# Designing a nanobody against UPF0125 protein DEO98_04195

Target, UPF0125 protein DEO98_04195 from Legionellales: MHFVCALRNSMVKIEIAYVAQNQAYFYQILELPVNTTVEQALELSDIYCNFPETKTLTVGIFAKAVSRTQLLVTGDRIELYRPLTLNPKDRRKLLSKSSKKA

Starting nanobody, numbered sequentially along the chain: QVQLQESGGGLVQAGGSLRLSCAASGNTSSINLMGWYRQAPGKEREFVAGIFRSGSTVYADSVKGRFTISRDNAKNTVYLQMNSLKPEDTAVYYCAVATRRSGGTPILELYWGQGTQVTVSS

This is the structural model for those sequences.
């Protein structure tokens, strides 16, 4: 039986979001082992298959750039930013599409 | 679906070493993460170490620097080299694999081995 409460203490639940240049939207929820990094989550997700350009983009959590080696906690939302098209105006637009802000 | 065979547990003195093995068989093409959990008597099962399909590794803080996870892709086998063992490492060690579920909710599904006892005496 693998559904005992003890197993849930070994996992984190996170989100991944990305808006491509053509406005396509990627969104995925993952449950991962504790101490999983941002890069490990991205590798397990479908994002690199669907949007290979994201392999080299800046990543952030809650609109702050983070290292791809940063450890995840439940509630984190990983966001990927295109560097040349992400001026302050475009950044505000991206943040208002993902749910906030919150 | 996926069957796991653990080996390598036993009794060892503090400061000693053990090497655990876990061979996966069955539908192994969907395995994205292989690793180890442990459970001491009266405690919750806790994460120890994992190795992703990419080869990158993840460790619990309590074992980092002492334990090393590695993988033989040709044999679908994961190994846990445990050095500088402490009495606190005494537990049943479970091999675990995570497979990708298809569909809209990409939650990894865990499969477990039967466990192998590791006992570290002082």
């Amino acid at each position: 039986m693998h559904f005992v409460c003890a197993l849930r203490n070994s996992m984190v639940k996170i989100e991944i979001a990305y808006v491509a240049q053509n406005q396509a939207y990627f969104y995925q929820i993952l449950e991962l082992p504790v101490n999983t990094t941002v890069e490990q989550a991205l590798e397990l997700s479908d994002i690199y298959c669907n949007f290979p350009e994201t392999k080299t983009l800046t990543v952030g959590i809650f609109a702050k750039a983070v290292s791809r080696t940063q450890l995840l906690v439940t509630g984190d939302r990983i966001e990927l930013y295109r560097p040349l098209t992400l001026n302050p105006k475009d950044r505000r637009k991206l943040l208002s599409k993902s749910s906030k802000k919150a | 679906q996926v069957q796991l065979q653990e080996s390598g547990g036993g009794l060892v003195q503090a400061g000693g070493s053990l090497r655990l093995s876990c061979a996966a068989s069955g539908n192994t093409s969907s395995i994205n993460l292989m690793g180890w959990y442990r459970q001491a008597p009266g405690k919750e099962r806790e994460f120890v170490a994992g190795i992703f399909r990419s080869g990158s590794t993840v460790y619990a803080d309590s074992v980092k620097g002492r334990f090393t996870i590695s993988r033989d892709n040709a044999k679908n086998t994961v190994y846990l080299q445990m050095n500088s063992l402490k009495p606190e490492d005494t537990a049943v060690y479970y091999c675990a694999v995570a497979t990708r579920r298809s569909g809209g909710t990409p939650i990894l599904e865990l499969y477990w081995g039967q466990g192998t006892q590791v006992t570290v005496s002082s």

All structures and binding effects described here were predicted by computation, and none was measured in the laboratory.

## Design 1: N32A

N32A shortened Asn32 in the binder's CDR1, whose contacts were unknown because the starting nanobody could not be placed reliably on the target. The substitution was predicted to strengthen binding, and this design became the running best. Ala32 only grazed Leu44 on a target helix, so the benefit probably came more from removing an awkward polar amide than from new packing.

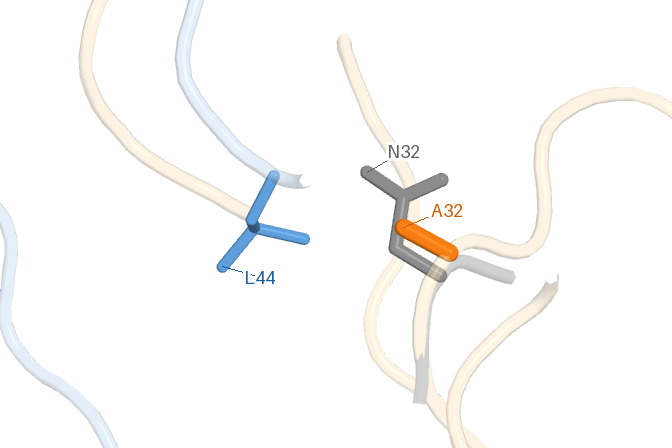
N32A beside target Leu44, with the old side chain in gray, the new one in orange and the target in blue. The close-ups each come from a single predicted structure, whose polar contacts are dashed; the description keeps to bonds found in a majority of the models.

## Design 2: L33K

L33K put lysine in place of CDR1 Leu33, which had packed against Pro33 at the end of a target strand. Predicted binding was far weaker, and leucine stayed. The complex no longer had a dependable pose, plausibly because a proline ring offers nothing to offset the cost of burying a charge.

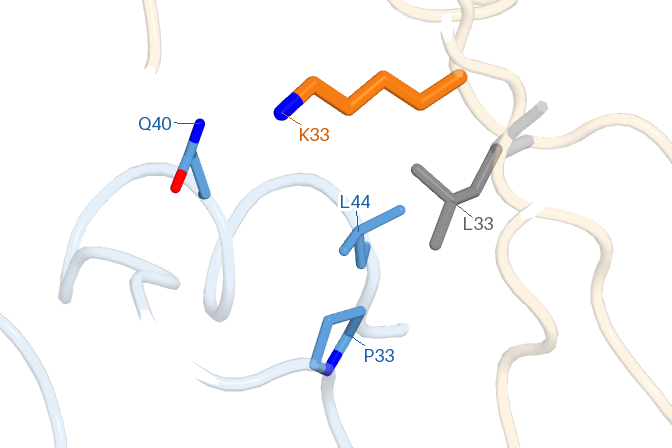
L33K with target Pro33, Gln40 and Leu44.

## Design 3: L33D

L33D placed a short, acidic side chain at the same binder position, where leucine lay against target Pro33. The calculation strongly disfavored it and gave no reliable binding mode. With charges of both signs rejected, the site appeared to need a hydrophobic residue.

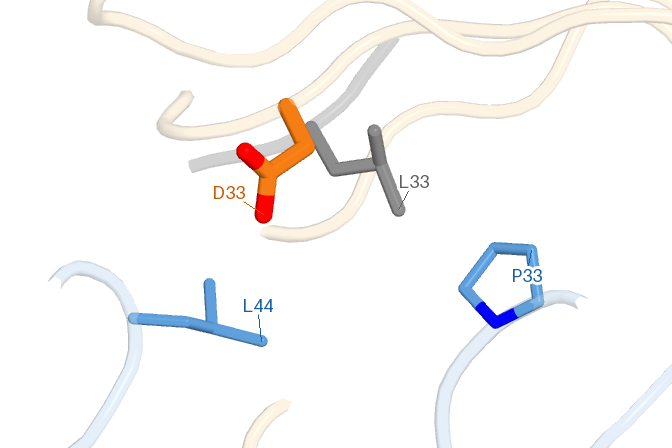
L33D, overlaid on the earlier design's pose, with target Pro33 and Leu44.

## Design 4: S56G/T57N

S56G/T57N altered neighboring CDR2 residues that both hydrogen-bonded to Gln40 on the target helix, Ser56 directly and Thr57 through its backbone. The pair was predicted to be very harmful and was dropped. The pose became uncertain. Glycine has no hydroxyl and may have loosened the loop, but its effect could not be separated from that of the asparagine.

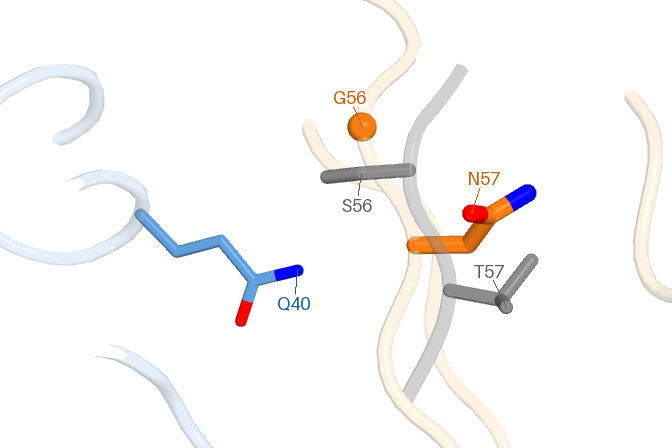
S56G/T57N with target Gln40.

## Design 5: R100L

R100L replaced CDR3 Arg100, which had formed a salt bridge with target Asp46 and hydrogen-bonded to the backbone of target Leu44 and Ser45. Predicted binding was greatly reduced, so arginine was retained. No trustworthy pose emerged. An acid beside backbone carbonyls at the end of a helix suits a guanidinium group, and leucine presumably left these partners unsatisfied.

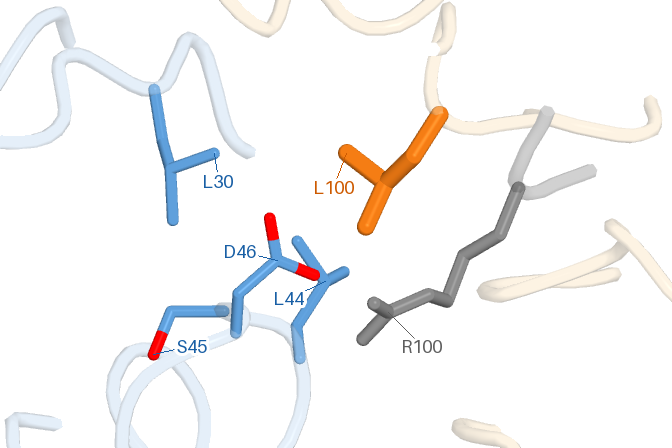
R100L with target Leu30, Leu44, Ser45 and Asp46.

## Design 6: S56H/T57A

S56H/T57A put histidine and alanine at the binder's Ser56 and Thr57, the pair hydrogen-bonded to target Gln40. This was predicted to weaken binding severely and was not kept. The nanobody could not be docked with any certainty. An imidazole may be too large to stand in for the serine hydroxyl, although the alanine could also have contributed.

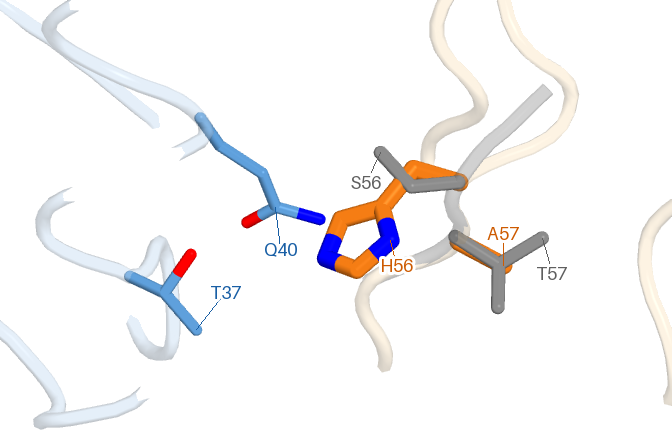
S56H/T57A, overlaid on the earlier design's pose, with target Thr37 and Gln40.

## Design 7: V58Y/Y59H

V58Y/Y59H changed the part of CDR2 facing Asn35 in a target loop. Binder Val58 had packed against that asparagine, and Tyr59 had bonded to it through the backbone. The calculation heavily disfavored the pair, leaving the running best in place. The binding mode was unresolved. Tyrosine might have crowded the space that valine filled, but either substitution could have been responsible.

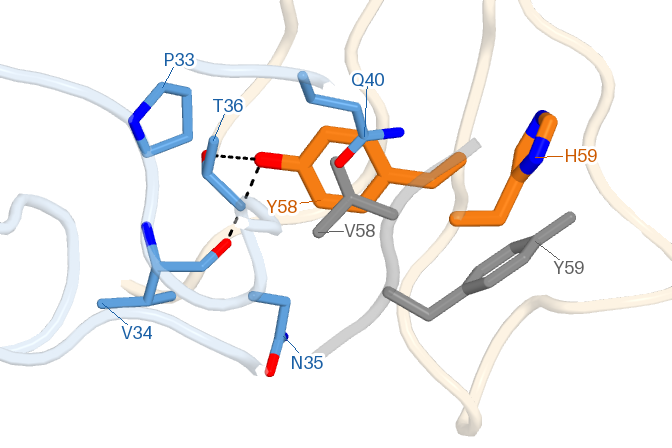
V58Y/Y59H with target Pro33, Val34, Asn35, Thr36 and Gln40.

## Design 8: A32V/T57S

A32V/T57S enlarged binder Ala32, which grazed target Leu44, and trimmed Thr57, whose backbone bonded to target Gln40. Predicted binding was essentially unchanged, and neither substitution was adopted. Val32 packed against target Leu44 and Ser57 kept the backbone bond, while framework Arg45 lost touch with target Leu7. Both positions seemed to tolerate modest changes, unless opposing effects had canceled.

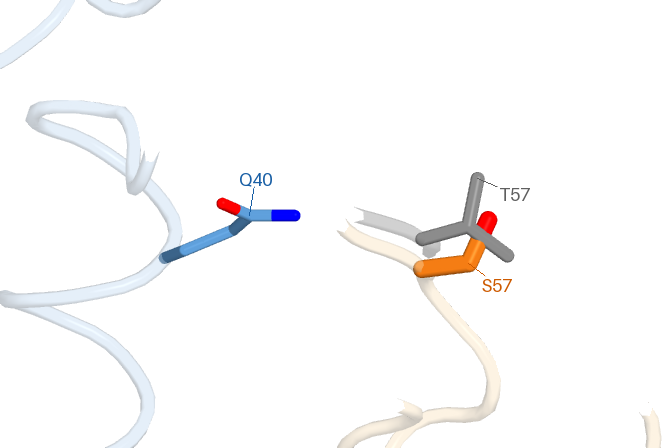
T57S with target Gln40.

## Design 9: S56W

S56W exchanged binder Ser56, the hydrogen-bond partner of target Gln40, for tryptophan. Predicted binding was much weaker, and serine stayed. The model gave no credible pose. An indole probably could neither fit against the helix nor reproduce the geometry of the serine's bond.

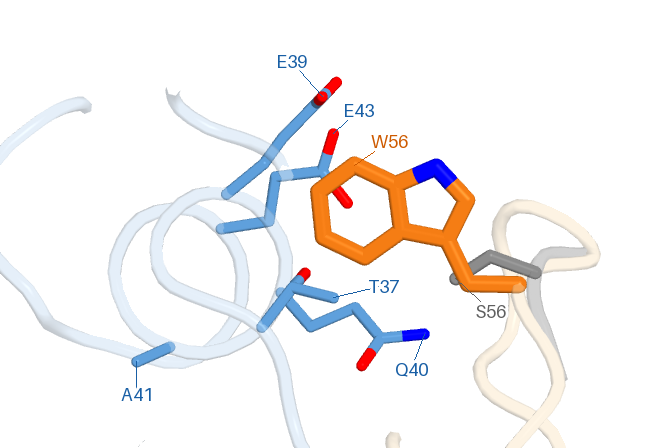
S56W, overlaid on the earlier design's pose, with target Thr37, Glu39, Gln40, Ala41 and Glu43.

## Design 10: R100N

R100N put a neutral amide in place of binder Arg100, which engaged target Asp46 and the nearby backbone. It was predicted to be harmful, though less so than leucine, and was discarded. The pose was again uncertain. Asparagine can donate hydrogen bonds, which may explain the smaller penalty, but it lacks arginine's reach and charge.

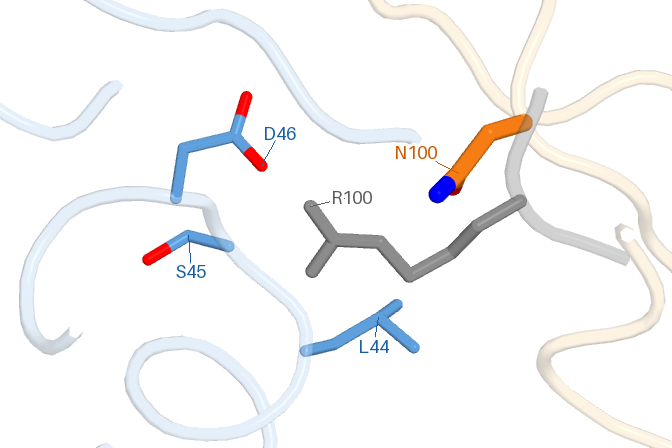
R100N with target Leu44, Ser45 and Asp46.

## Design 11: I107R/L108N

I107R/L108N changed CDR3 Ile107, which had no consistent target contact, and Leu108, which packed against target Leu44. Predicted binding was greatly improved, making this the running best. Arg107 brushed target Ile29, while Asn108 packed against target Leu30 and Leu44 and hydrogen-bonded to the backbone of target Glu31. Binder Ala32 also settled against Leu44. An amide is a natural partner for an exposed strand backbone, so the new bond was a plausible contributor, but neither substitution was tested alone.

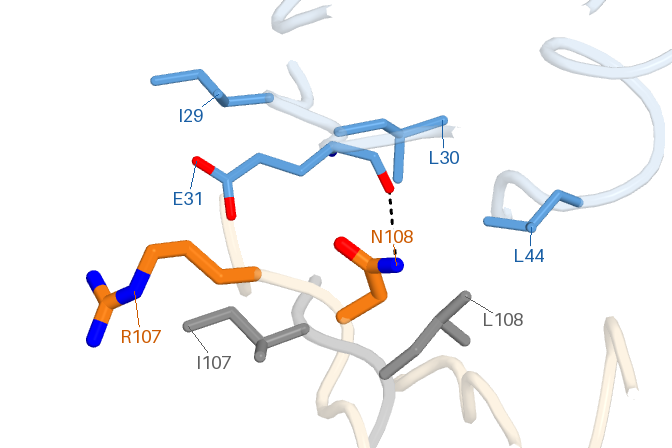
I107R/L108N with target Ile29, Leu30, Glu31 and Leu44.

## Design 12: V58L

V58L lengthened binder Val58, which rested on target Asn35. The substitution was predicted to weaken binding sharply and was rejected. Leu58 packed against target Pro33 and Thr36 instead, and framework Asp61 lost its hydrogen bond to Asn35. Framework Tyr37 and Arg45 gained contacts with target Ser10, evidently without compensating. The longer side chain seemed to have disturbed the fit around Asn35.

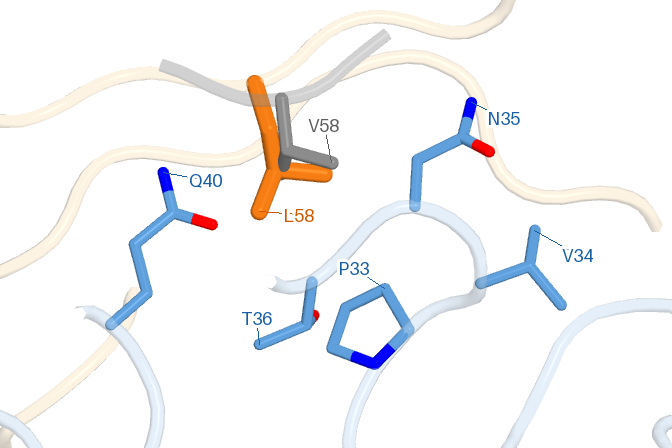
V58L with target Pro33, Val34, Asn35, Thr36 and Gln40.

## Design 13: L33A

L33A cut back binder Leu33, which by now packed against both Pro33 and Leu44 of the target. Predicted binding was greatly reduced, so leucine remained. Ala33 scarcely reached Leu44, binder Phe52 lost its packing on that residue, and framework Phe47 lost its backbone bond and packing with target Ser10. Together with the charged variants, this suggested that the position needed nonpolar bulk, perhaps to seat the neighboring aromatic rings as well.

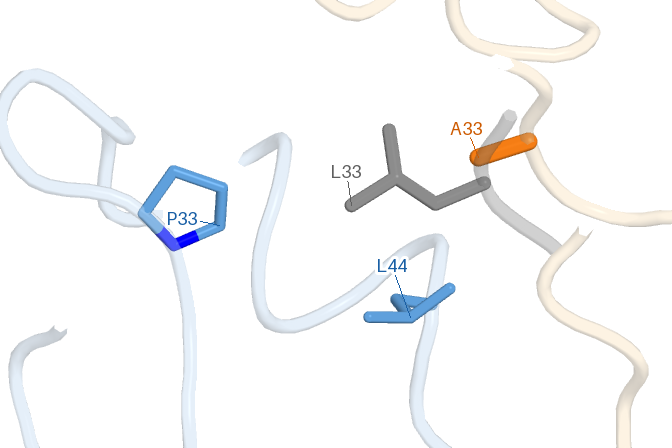
L33A with target Pro33 and Leu44.

## Design 14: A32G

A32G removed the methyl group of binder Ala32, which packed against target Leu44. The calculation favored the substitution, and it was carried forward in a new running best. Gly32 made only glancing contact with Leu44, so the contacts did not explain the gain. Glycine may have allowed CDR1 a more comfortable backbone conformation, consistent with the lack of benefit from the earlier design in which valine packed there.

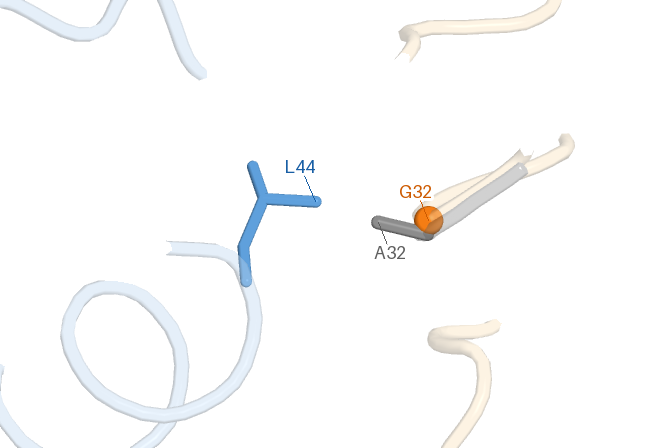
A32G with target Leu44.

## Design 15: S102G

S102G replaced CDR3 Ser102, which had no persistent contact with the target. It was predicted to be harmless but no real help, and the running best kept serine. Gly102 formed a backbone hydrogen bond to target Asp46, whose value may have been offset by a more flexible loop.

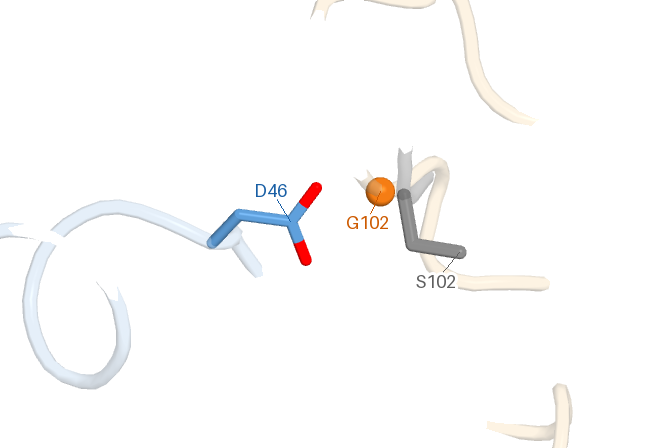
S102G with target Asp46.

## Design 16: G32A/V58A

G32A/V58A restored alanine at binder Gly32, which grazed target Leu44, and shortened Val58, which packed against target Asn35. Predicted binding was far weaker, and both were set aside. Binder Ala32 and Leu33 packed against target Leu44, and Arg100 against target Asp46, but Ala58 only skimmed target Gln40. As with V58L, binder Asp61 lost its bond to Asn35. That recurrence pointed toward position 58, although undoing the helpful glycine probably cost something too.

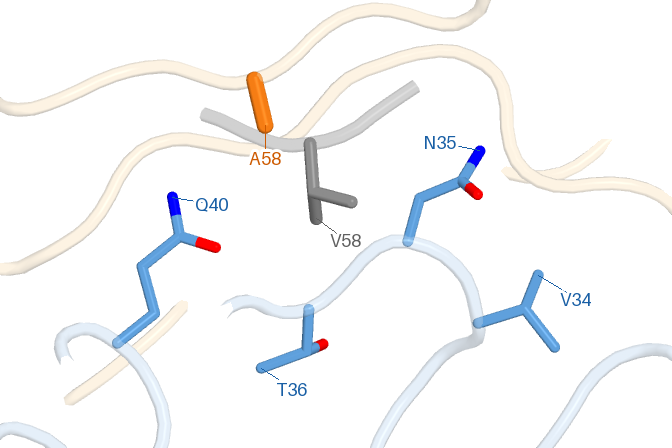
V58A with target Val34, Asn35, Thr36 and Gln40.

## Design 17: S56A

S56A removed just the hydroxyl of binder Ser56, which hydrogen-bonded to target Gln40. This was predicted to be very harmful, and serine was kept. Ala56 still packed against Gln40 but could not make the bond. Since the designs with glycine, histidine and tryptophan had also fared badly, the simplest reading was that the site needed a small side chain with a well-placed hydroxyl.

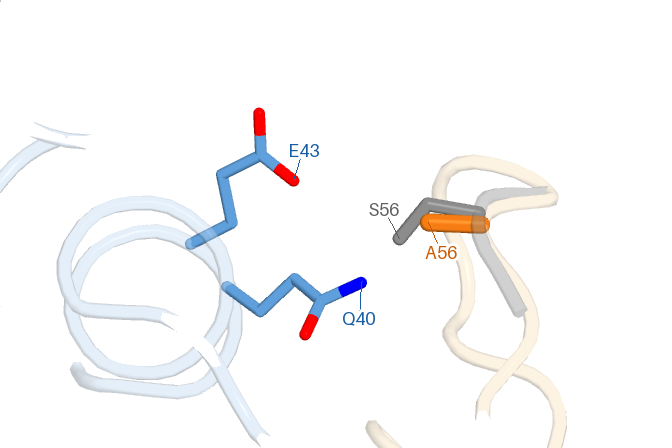
S56A with target Gln40 and Glu43.

## Design 18: L110Y

L110Y introduced tyrosine at CDR3 Leu110, which packed against Met11 on a target strand. The substitution was predicted to strengthen binding and joined the running best. Tyr110 kept the Met11 contact, packed against target Glu31 and hydrogen-bonded to its backbone. Binder Phe52 also gained packing on target Thr36, and Val58 on target Pro33. Tyrosine probably suited the site because its ring preserved the nonpolar contact while its hydroxyl could reach a polar partner.

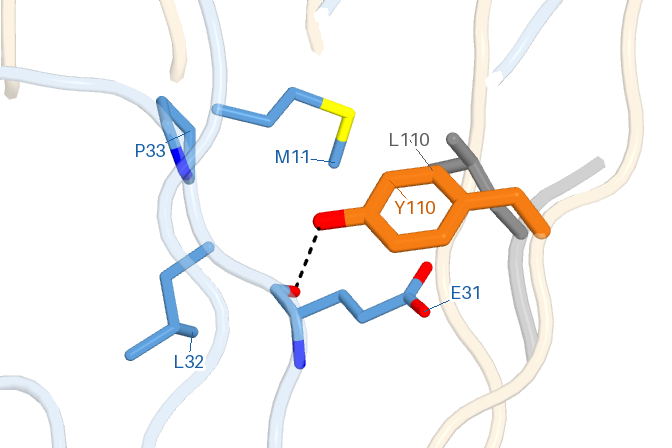
L110Y with target Met11, Glu31, Leu32 and Pro33.

## Design 19: R107L

R107L replaced binder Arg107, which packed against target Ile29 and lay near the like charge of target Lys13. Predicted binding was about the same, so arginine stayed. Leu107 packed against target Gln28 and Leu30 and made a backbone-to-backbone bond with Ile29, and binder Pro106 gained packing on Ile29 and Glu31. However, binder Phe52 lost target Thr36 and Leu44, and Val58 lost target Pro33. The closer CDR3 fit and relief of repulsion were apparently balanced by looser CDR2 packing.

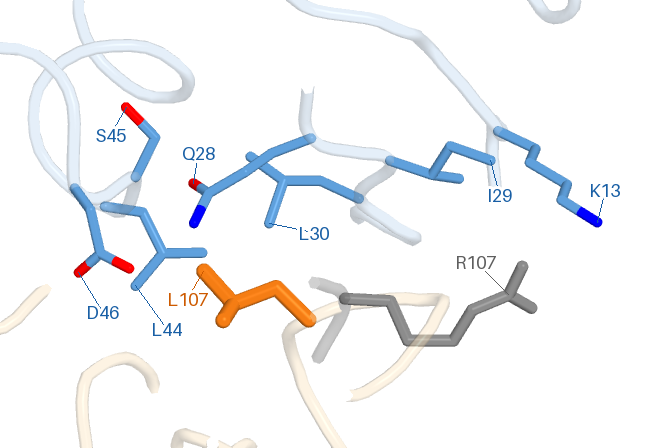
R107L with target Lys13, Gln28, Ile29, Leu30, Leu44, Ser45 and Asp46.

## What the target wants from a binder

Design 18, carrying N32G/I107R/L108N/L110Y, was the best overall, with a confidently modeled interface and far stronger predicted binding than the start.

Its sequence: QVQLQESGGGLVQAGGSLRLSCAASGNTSSIGLMGWYRQAPGKEREFVAGIFRSGSTVYADSVKGRFTISRDNAKNTVYLQMNSLKPEDTAVYYCAVATRRSGGTPRNEYYWGQGTQVTVSS

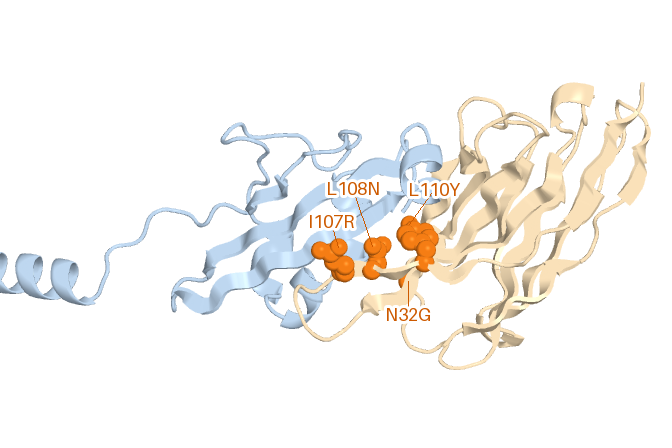
The final complex, with the target in pale blue, the binder in pale orange and the side chains that differ from the start as orange spheres.

Along the target helix, the predictions favored specific polar partners: the small hydroxyl of binder Ser56 for Gln40, and the long, positive Arg100 for Asp46. Beside target Pro33 and Asn35, they favored closely fitting hydrophobic residues, leucine at binder position 33 and valine at 58, with Asp61 bonded to Asn35. Glycine was preferred at binder position 32.

Along the target strand, the calculation favored CDR3 side chains that both packed and bonded to the Glu31 backbone. These were Tyr110 and Asn108, the latter tested only together with Arg107, at a position that also accepted leucine. Binder Phe52 on the helix and framework Tyr37, Phe47 and Trp112 around target Leu7, Ser10 and Met11 also supported the modeled interface, but were never varied.

The predictions argued against charging or shrinking binder position 33, replacing Ser56 or Arg100, and resizing Val58. Extra contacts did not by themselves improve predicted binding, particularly when the hold on target Asn35 was lost.